The target, a polyketide cyclase/dehydrase/lipid transport protein from Actinomycetes, had this sequence: MLSASLSMSTTIDAPPAVVWRVLTGLSDYGSWNPYYPRAEGDLAEGGTITLHAALPGGRSGVGRCRIRTVCPQEELRWTSHLFLPGIMDADHRFRLVRVESGRTRLEQDETLRGLLIPVAGNIVAQIRQGCEAMAEALRARAEEIPPDDLG

The starting design, a 72-residue minibinder, had this one: MKFSLVIEIVYGGKIRLFVRNFEIDDDDDYFEFFDGDDDVDVFERQIGDLYIAVYIFKSPELAAEYIKKRLQ

In silico complex, binder last:
């Protein structure tokens, strides 16, 4: 009852190296990412990043996330808290799975836990929609990258 | 930053308010969401006769103002 989970999968016609480059290029998020129009910080394990979020429905937010896992071309994971630990704690994971040459499955999983969850149905739905929008935009961006970068 | 959390439970025509004040350090890992230029965020649900709301105010003073108005 005090948790919610989000899962989604998007197939991208680009290899993991290209998808990873788009995903981890924080300074370029403003050019493609409708969910995080701005991002900055240290994308290394133990580092922090700042995400400027735009949710469906007009809600916006700014927050600091702790980077938990950086496994190049395979996994990026971060955690954050809405206000303070225990209110609504987020654990978000991007996983890249090579499906075949030149194709990647992007998996997103997020666990949300805390006091707010029993009354958080609307914001959880908005977060899901934001993650879906990001995934589709990431797909479009990665598929635009010239084939000679597929190395 | 100082925040105030007000939990409102309405059941059988009776209002119960539960208040917690807290502070977030500048170096904490946190997210905040506020609609437009509001000083409060509201997360609410109605289940039959039970209404539950969680208000997150940007200050204890704003929470106190809400509580005063709510209990008039």
């Amino acid at each position: 009852m005090l948790s919610a989970s989000l899962s989604m999968s998007t197939t991208i016609d680009a290899p993991p190296a290209v998808v990873w480059r788009v995903l981890t290029g924080l300074s370029d998020y403003g050019s493609w990412n409708p969910y995080y129009p701005r991002a900055e910080g240290d994308l290394a394990e133990g580092g922090t990043i700042t995400l400027h979020a735009a949710l469906p429905g007009g809600r916006s937010g700014v927050g600091r996330c702790r980077i938990r896992t950086v496994c190049p071309q395979e996994e990026l994971r971060w955690t954050s808290h809405l206000f303070l630990p225990g209110i609504m704690d987020a654990d978000h994971r991007f996983r890249l799975v090579r499906v075949e040459s030149g194709r990647t499955r992007l998996e997103q999983d997020e666990t949300l836990r805390g006091l707010l969850i029993p009354v958080a149905g609307n914001i959880v739905a908005q977060i899901r929609q934001g993650c879906e929008a990001m995934a589709e935009a990431l797909r479009a961006r990665a598929e635009e990258i010239p084939p000679d970068d597929l190395g | 930053m100082k925040f105030s959390l007000v939990i409102e439970i309405v059941y059988g025509g009776k209002i119960r308010l539960f208040v917690r004040n807290f502070e977030i350090d500048d170096d904490d890992d946190y997210f905040e969401f506020f609609d437009g230029d509001d000083d409060v965020d509201v997360f609410e649900r109605q289940i039959g006769d039970l209404y539950i709301a969680v208000y997150i105010f940007k200050s204890p003073e704003l929470a106190a103002e809400y509580i005063k108005k709510r209990l008039q």

The site centered on a target strand running from Arg59 to Arg66, with the hydrophobic residues Leu82, Phe83, Leu84, Leu116, Val119 and Ile123 nearby. The binder's third strand paired with that strand through backbone hydrogen bonds, while its fourth and fifth strands covered Val119. All structures and outcomes here were computed, with each mutation judged by comparing predicted interfaces, and nothing was measured.

The first round tested p.Arg45Trp in the binder's fourth strand, where the arginine hydrogen-bonded to the backbone of target Pro118 and rested against Val119. The variant showed poorer predicted binding and was dropped. It could not be placed reliably on the target, perhaps because a rigid indole could not follow the path of the flexible arginine.

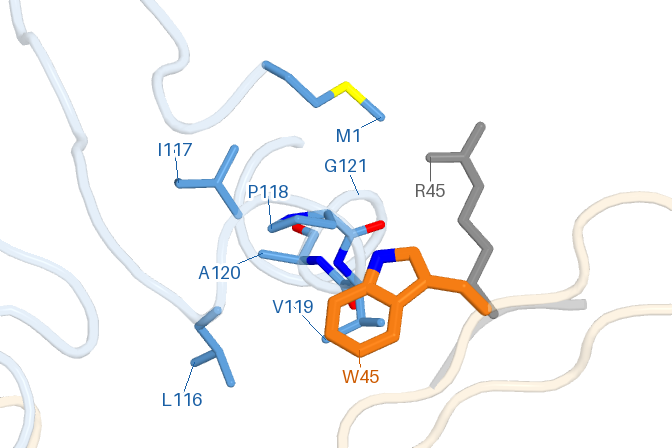
The p.Arg45Trp variant is overlaid on the earlier pose near Pro118 and Val119, with the old side chain gray, the new one orange and target residues blue. Only one of the repeated predictions is pictured each time, with dashes for its possible hydrogen bonds; the discussion ignores those that don't recur across predictions.

Round two made p.Asp35His, replacing a loop aspartate that formed a salt bridge with target Arg59. Applied to the starting design, it strongly favored predicted binding, and the variant became the working design. His35 lay against target Gly58 and Arg59 and hydrogen-bonded to the backbone of Gly57. The ring probably offered more by covering this glycine-rich turn than the charge had, especially as binder Asp41 also paired with Arg59.

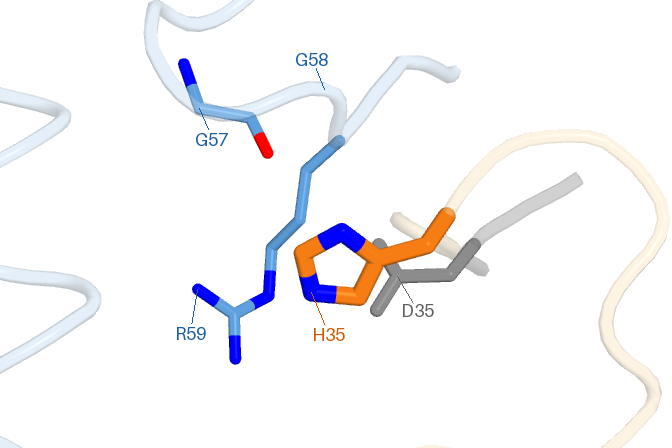
The p.Asp35His mutation is shown beside target Gly57, Gly58 and Arg59.

Round three modeled p.Asp29Glu, at a loop residue that leaned on target Arg66 and formed a salt bridge with it. The mutation appeared to enhance predicted binding and was kept. Glu29 retained those contacts and added a salt bridge to target Arg68, suggesting that the extra methylene brought more of this basic patch within reach.

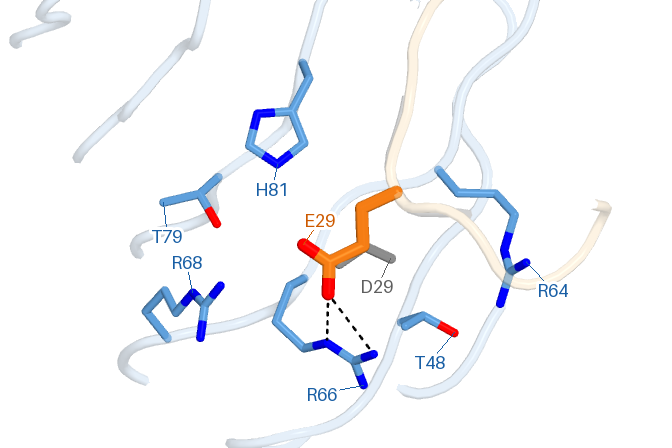
The p.Asp29Glu mutation is shown with target Arg64, Arg66 and Arg68.

Next came p.Gly36Asp, at a loop glycine that only grazed target Gly58. The variant was expected to bind much less tightly than the working design and was discarded. Asp36 merely brushed target Gly58 and Ser60, and binder Glu29 gained a backbone hydrogen bond to target His81. These contacts did not explain the loss, although the loop may have needed glycine's conformational freedom.

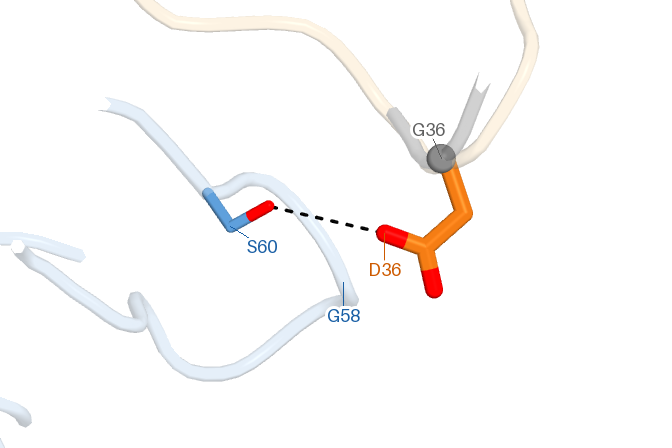
The p.Gly36Asp mutation is shown near target Gly58 and Ser60.

Round five returned to p.Arg45Trp, now alongside His35 and Glu29, with the arginine still touching target Pro118 and Val119. Predicted binding was far poorer, so Arg45 stayed. Again no dependable complex emerged, and the changes elsewhere had evidently not made tryptophan acceptable.

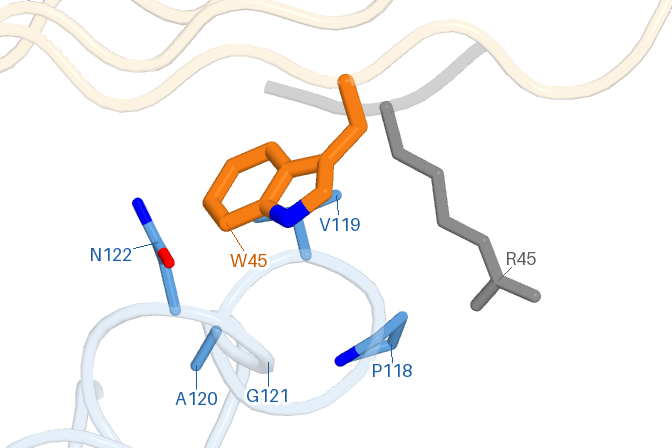
The p.Arg45Trp mutation is shown by the target stretch from Pro118 to Asn122.

In round six, p.Asp41Ala replaced the fourth-strand aspartate that formed a salt bridge with target Arg59. It strongly disfavored binding in the model and was rejected. Ala41 made only glancing contact with target Phe83, which gained binder Phe43 as a neighbor but lost Phe3, Phe22 and Tyr30. The salt bridge may therefore have helped position the surrounding sheet.

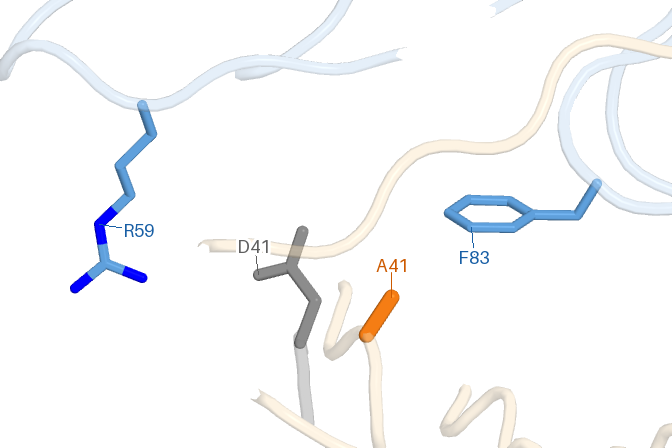
The p.Asp41Ala mutation is shown with target Arg59 and Phe83.

Round seven introduced p.Phe43Tyr on the same strand, where the ring sat against target Arg59, Leu116, Val119 and Ile123. This appeared to enhance computed binding, and it joined the working design. Tyr43 kept the same neighbors, while binder Phe33 regained contact with target Ile123 and binder Val42 formed a backbone hydrogen bond to target Arg59. The hydroxyl had no evident partner, so the benefit may have come from slightly better seating of the strands.

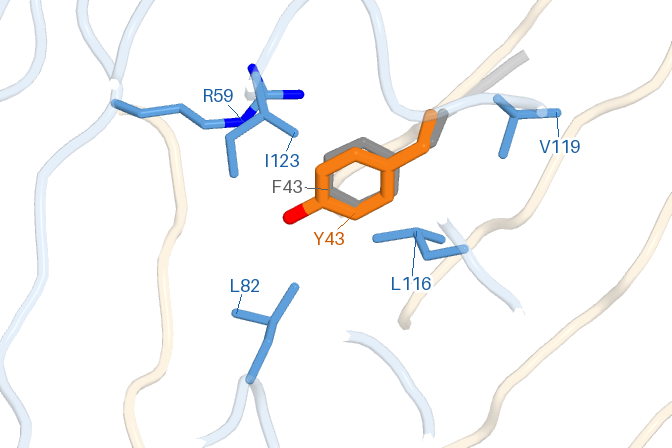
The p.Phe43Tyr mutation is shown among target Arg59, Leu116, Val119 and Ile123.

Round eight tried p.Phe31Leu in the third strand. The phenylalanine nestled among target Leu51, Val62, Gly63, Cys65 and Ser80, and its backbone bonded to those of His81 and Phe83. The variant was predicted to bind far less tightly and was set aside. Its placement was uncertain, plausibly because leucine, though hydrophobic, could not fill the space occupied by a broad, flat ring.

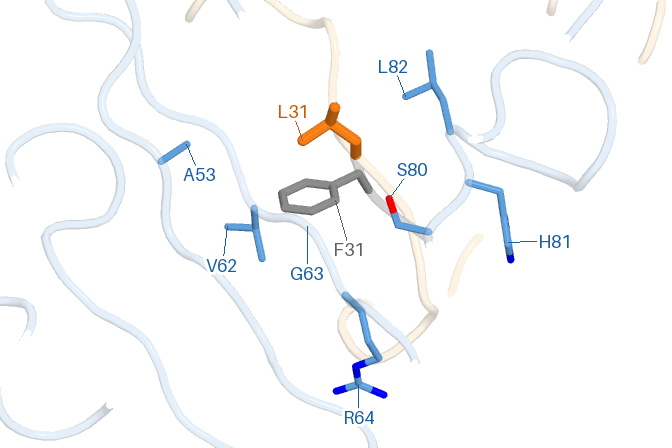
The p.Phe31Leu mutation is shown with target Val62, Gly63, Ser80 and His81.

Round nine made the reversion p.Glu29Asp. By then the glutamate lay on target Arg66, formed a salt bridge with Arg68, and hydrogen-bonded to Thr79 and the His81 backbone. Predicted binding was essentially unchanged, and Glu29 was retained. Asp29 paired with Arg66, touched Arg64 and made backbone hydrogen bonds with Ser80 and His81, while binder Asp28 also bonded to His81. The loop seemed able to adjust to either acid, so glutamate's earlier advantage may have depended on context.

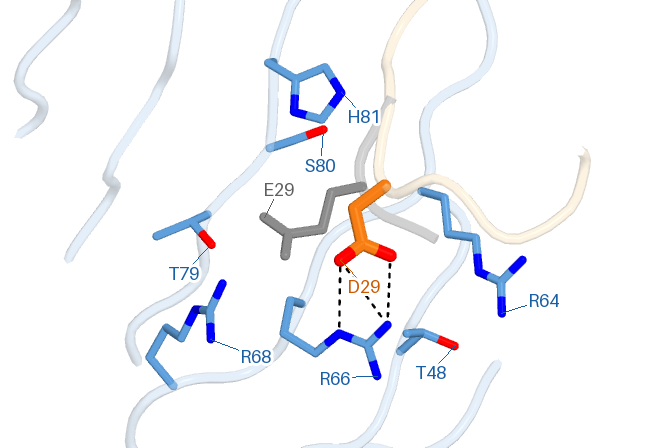
The p.Glu29Asp mutation is shown with target Arg66, Arg68, Thr79 and His81.

The tenth round tested p.Tyr30Phe, at a third-strand residue whose backbone paired with that of target Arg64. The mutation strongly disfavored predicted binding and was not kept. The model found no convincing arrangement of the complex. The contacts left this unexplained, since phenylalanine can make the same backbone bond.

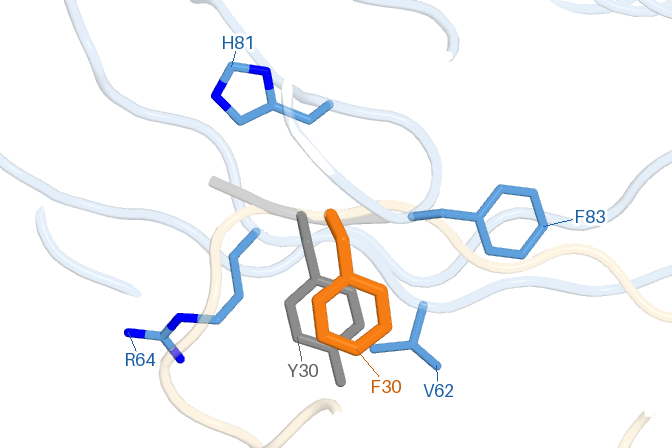
The p.Tyr30Phe mutation is shown near target Val62, Arg64, His81 and Phe83.

Round eleven modeled p.Phe34Leu, where the binder's backbone paired with target Ser60 and its ring met Phe83. It appeared to impair computed binding severely, so Phe34 remained. Leu34 kept the backbone bond but no longer reached Phe83. Among other shifts, binder Phe22 also left Phe83 and binder Phe33 left target Ala53. The ring at position 34 probably helped hold an aromatic cluster together.

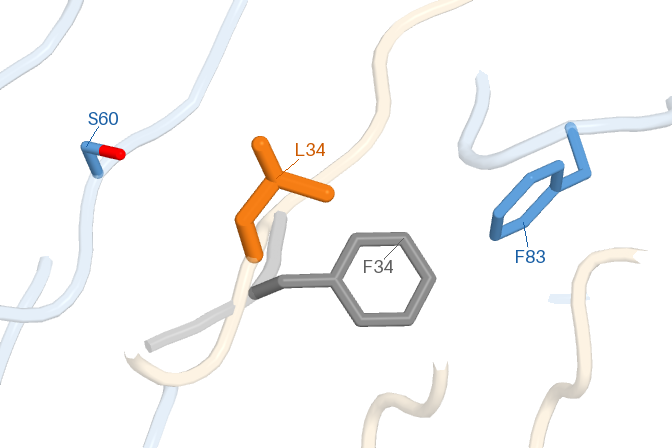
The p.Phe34Leu mutation is shown with target Ser60 and Phe83.

Then came p.Phe22Arg, replacing a second-strand ring that rested on target Phe83 and Leu84. The variant was expected to bind much more weakly and was dropped. Arg22 still touched both and hydrogen-bonded to the Phe83 backbone, and binder Leu5 and Arg20 joined in around Phe83. However, binder Ile24 lost Phe83, and binder Phe31 lost both its contact with target Leu51 and its backbone bond to Phe83. A charge on this hydrophobic patch likely unsettled more valuable contacts than it added.

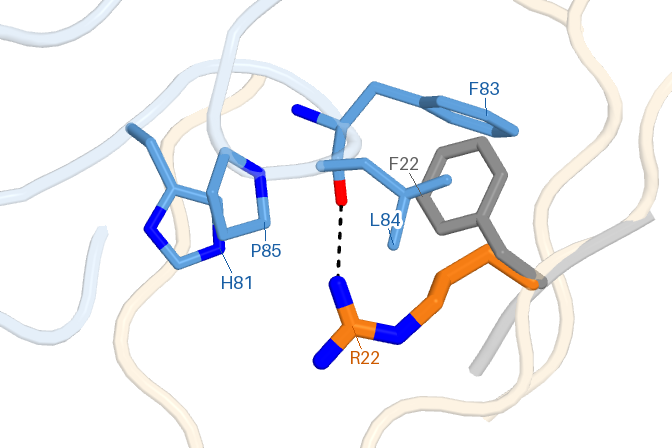
The p.Phe22Arg mutation is shown by target Phe83 and Leu84, with the old binder overlaid on the new pose.

Round thirteen made p.Val42Glu, at a fourth-strand residue that engaged target Arg59 through a backbone hydrogen bond. The variant showed poorer predicted binding and was rejected. Glu42 kept that bond and gained no salt bridge, so the contacts offered no explanation. Valine's stronger preference for β-strands may have mattered.

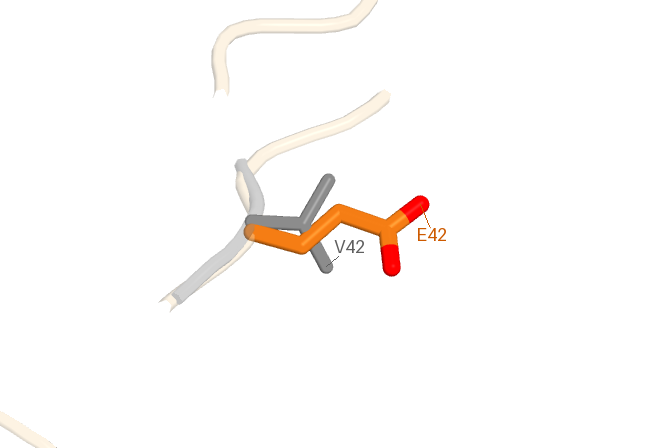
The p.Val42Glu mutation is shown with no target residue close enough to draw.

In round fourteen, p.Asp41Val revisited the aspartate paired with target Arg59. Applied to the working design, it heavily disfavored modeled binding and was discarded. No reliable pose was found. Valine suits a strand but, like alanine, offers no charge to the arginine, which was the likely problem.

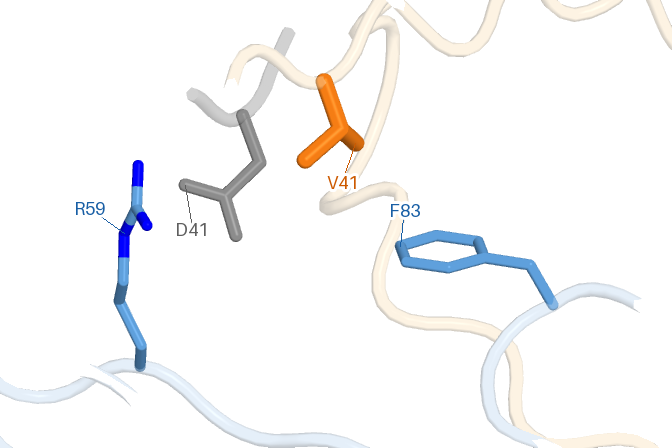
The p.Asp41Val mutation is shown near target Arg59 and Phe83.

Round fifteen put p.Arg45Tyr in place of the arginine contacting target Pro118 and Val119. It appeared to impair predicted binding greatly and was not adopted. Tyr45 still leaned on Val119 but lost the hydrogen bond to the Pro118 backbone. Together with the tryptophan results, this suggested that an aromatic ring was poorly shaped to supply that bond.

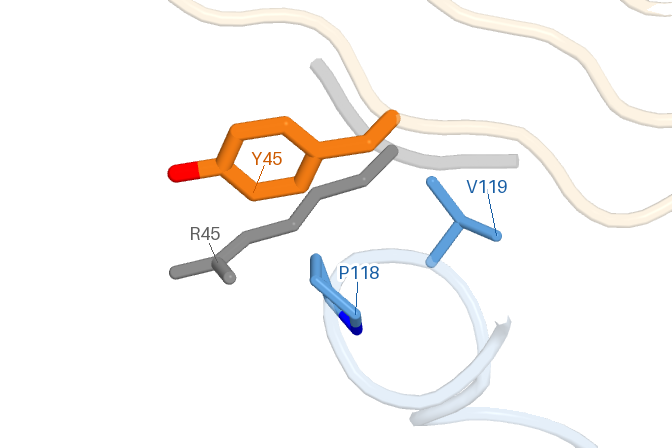
The p.Arg45Tyr mutation is shown with target Pro118 and Val119.

Round sixteen tested p.Glu23Ser, at a loop residue that scarcely reached target Leu84. The variant was expected to bind about as well as the working design, which stayed unchanged. Ser23 was equally distant, and this peripheral position probably contributed little with either side chain.

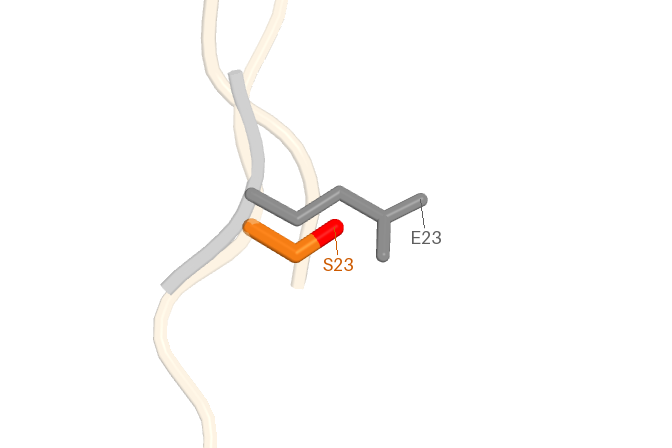
The p.Glu23Ser mutation is shown without any target residue near enough to include.

The next mutation, p.Phe34Val, again replaced the residue that paired with target Ser60 and touched Phe83. Predicted binding was much poorer, and the phenylalanine was kept. The complex could not be modeled with confidence. Valine is shorter even than leucine, which supported the inference that this position needed the reach of a ring.

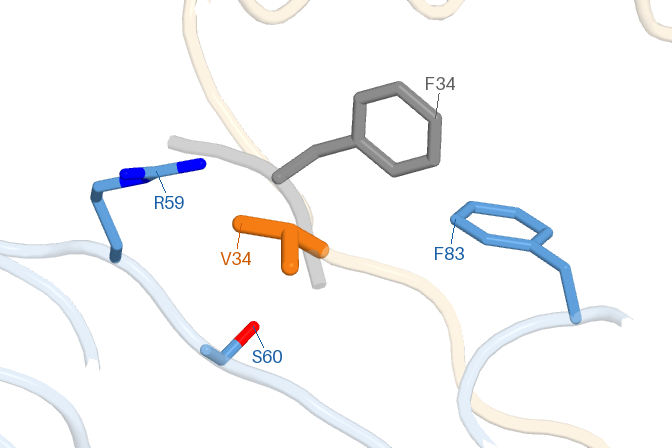
The p.Phe34Val mutation is shown with target Arg59, Ser60 and Phe83.

Round eighteen made p.Arg45Asn, once more at the arginine bonded to target Pro118 and lying against Val119. The mutation was roughly neutral for predicted binding and was not carried forward. Asn45 preserved both contacts, while binder Asp28 picked up target Thr48 and binder Tyr30 made a backbone hydrogen bond to target Ser80. A well-placed donor thus seemed to matter more here than positive charge.

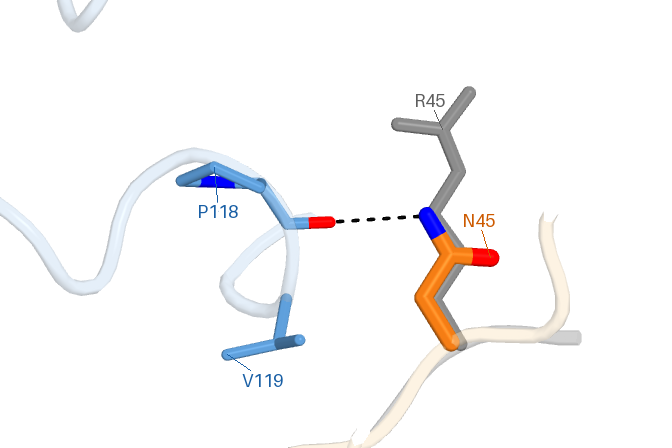
The p.Arg45Asn mutation is shown beside target Pro118 and Val119.

Round nineteen modeled p.Asp41Asn, exchanging the acid paired with target Arg59 for its amide. It appeared to impair predicted binding sharply and was rejected. Asn41 still hydrogen-bonded to Arg59, binder His35 recovered its bond to target Gly57, and binder Phe33 lost contact with target Ser60. Because asparagine nearly matches aspartate in shape, this was the clearest sign that the negative charge itself mattered.

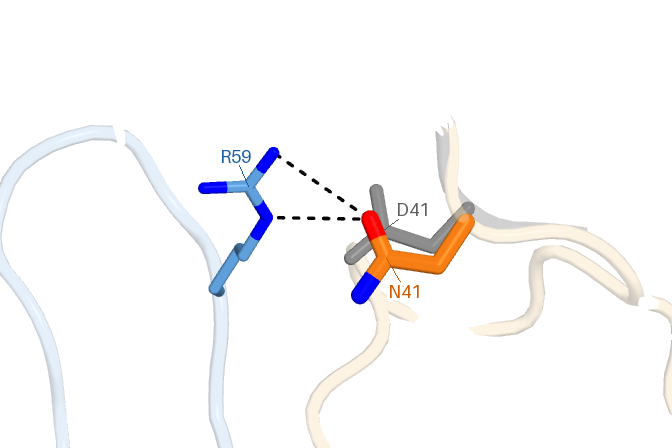
The p.Asp41Asn mutation is shown with target Arg59.

The best design overall was p.Asp29Glu/p.Asp35His/p.Phe43Tyr, which had a confidently modeled interface and was predicted to bind far better than the starting design. Its sequence was: MKFSLVIEIVYGGKIRLFVRNFEIDDDDEYFEFFHGDDDVDVYERQIGDLYIAVYIFKSPELAAEYIKKRLQ

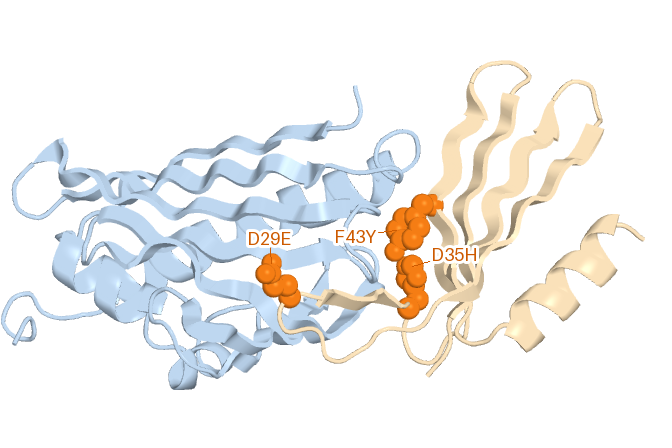
The final complex is shown with the target pale blue, the binder pale orange and the side chains that differ from the start as orange spheres.

For this target, the predictions favored a binder strand paired with target Ser60, Val62 and Arg64 and rich in aromatic side chains. Binder Phe31 filled the space by target Leu51, Phe33 covered target Leu82 and Ile123, and Phe22 and Phe34 met target Phe83. Tyrosine was preferred to phenylalanine at binder positions 30 and 43, though the reasons remained unclear. Around target Arg59, the preferred arrangement was aspartate at binder position 41 and histidine at 35. Either acid could serve at position 29, facing target Arg66 and Arg68, and position 45 suited a nonaromatic donor, arginine or asparagine, for the target's Pro118 backbone.

The predictions argued against removing the charge at binder position 41, shrinking the rings at 31 or 34, placing arginine at 22 or putting tryptophan or tyrosine at 45. They also disfavored acids in place of binder Gly36 and Val42, even with the target's basic Arg59 in the vicinity.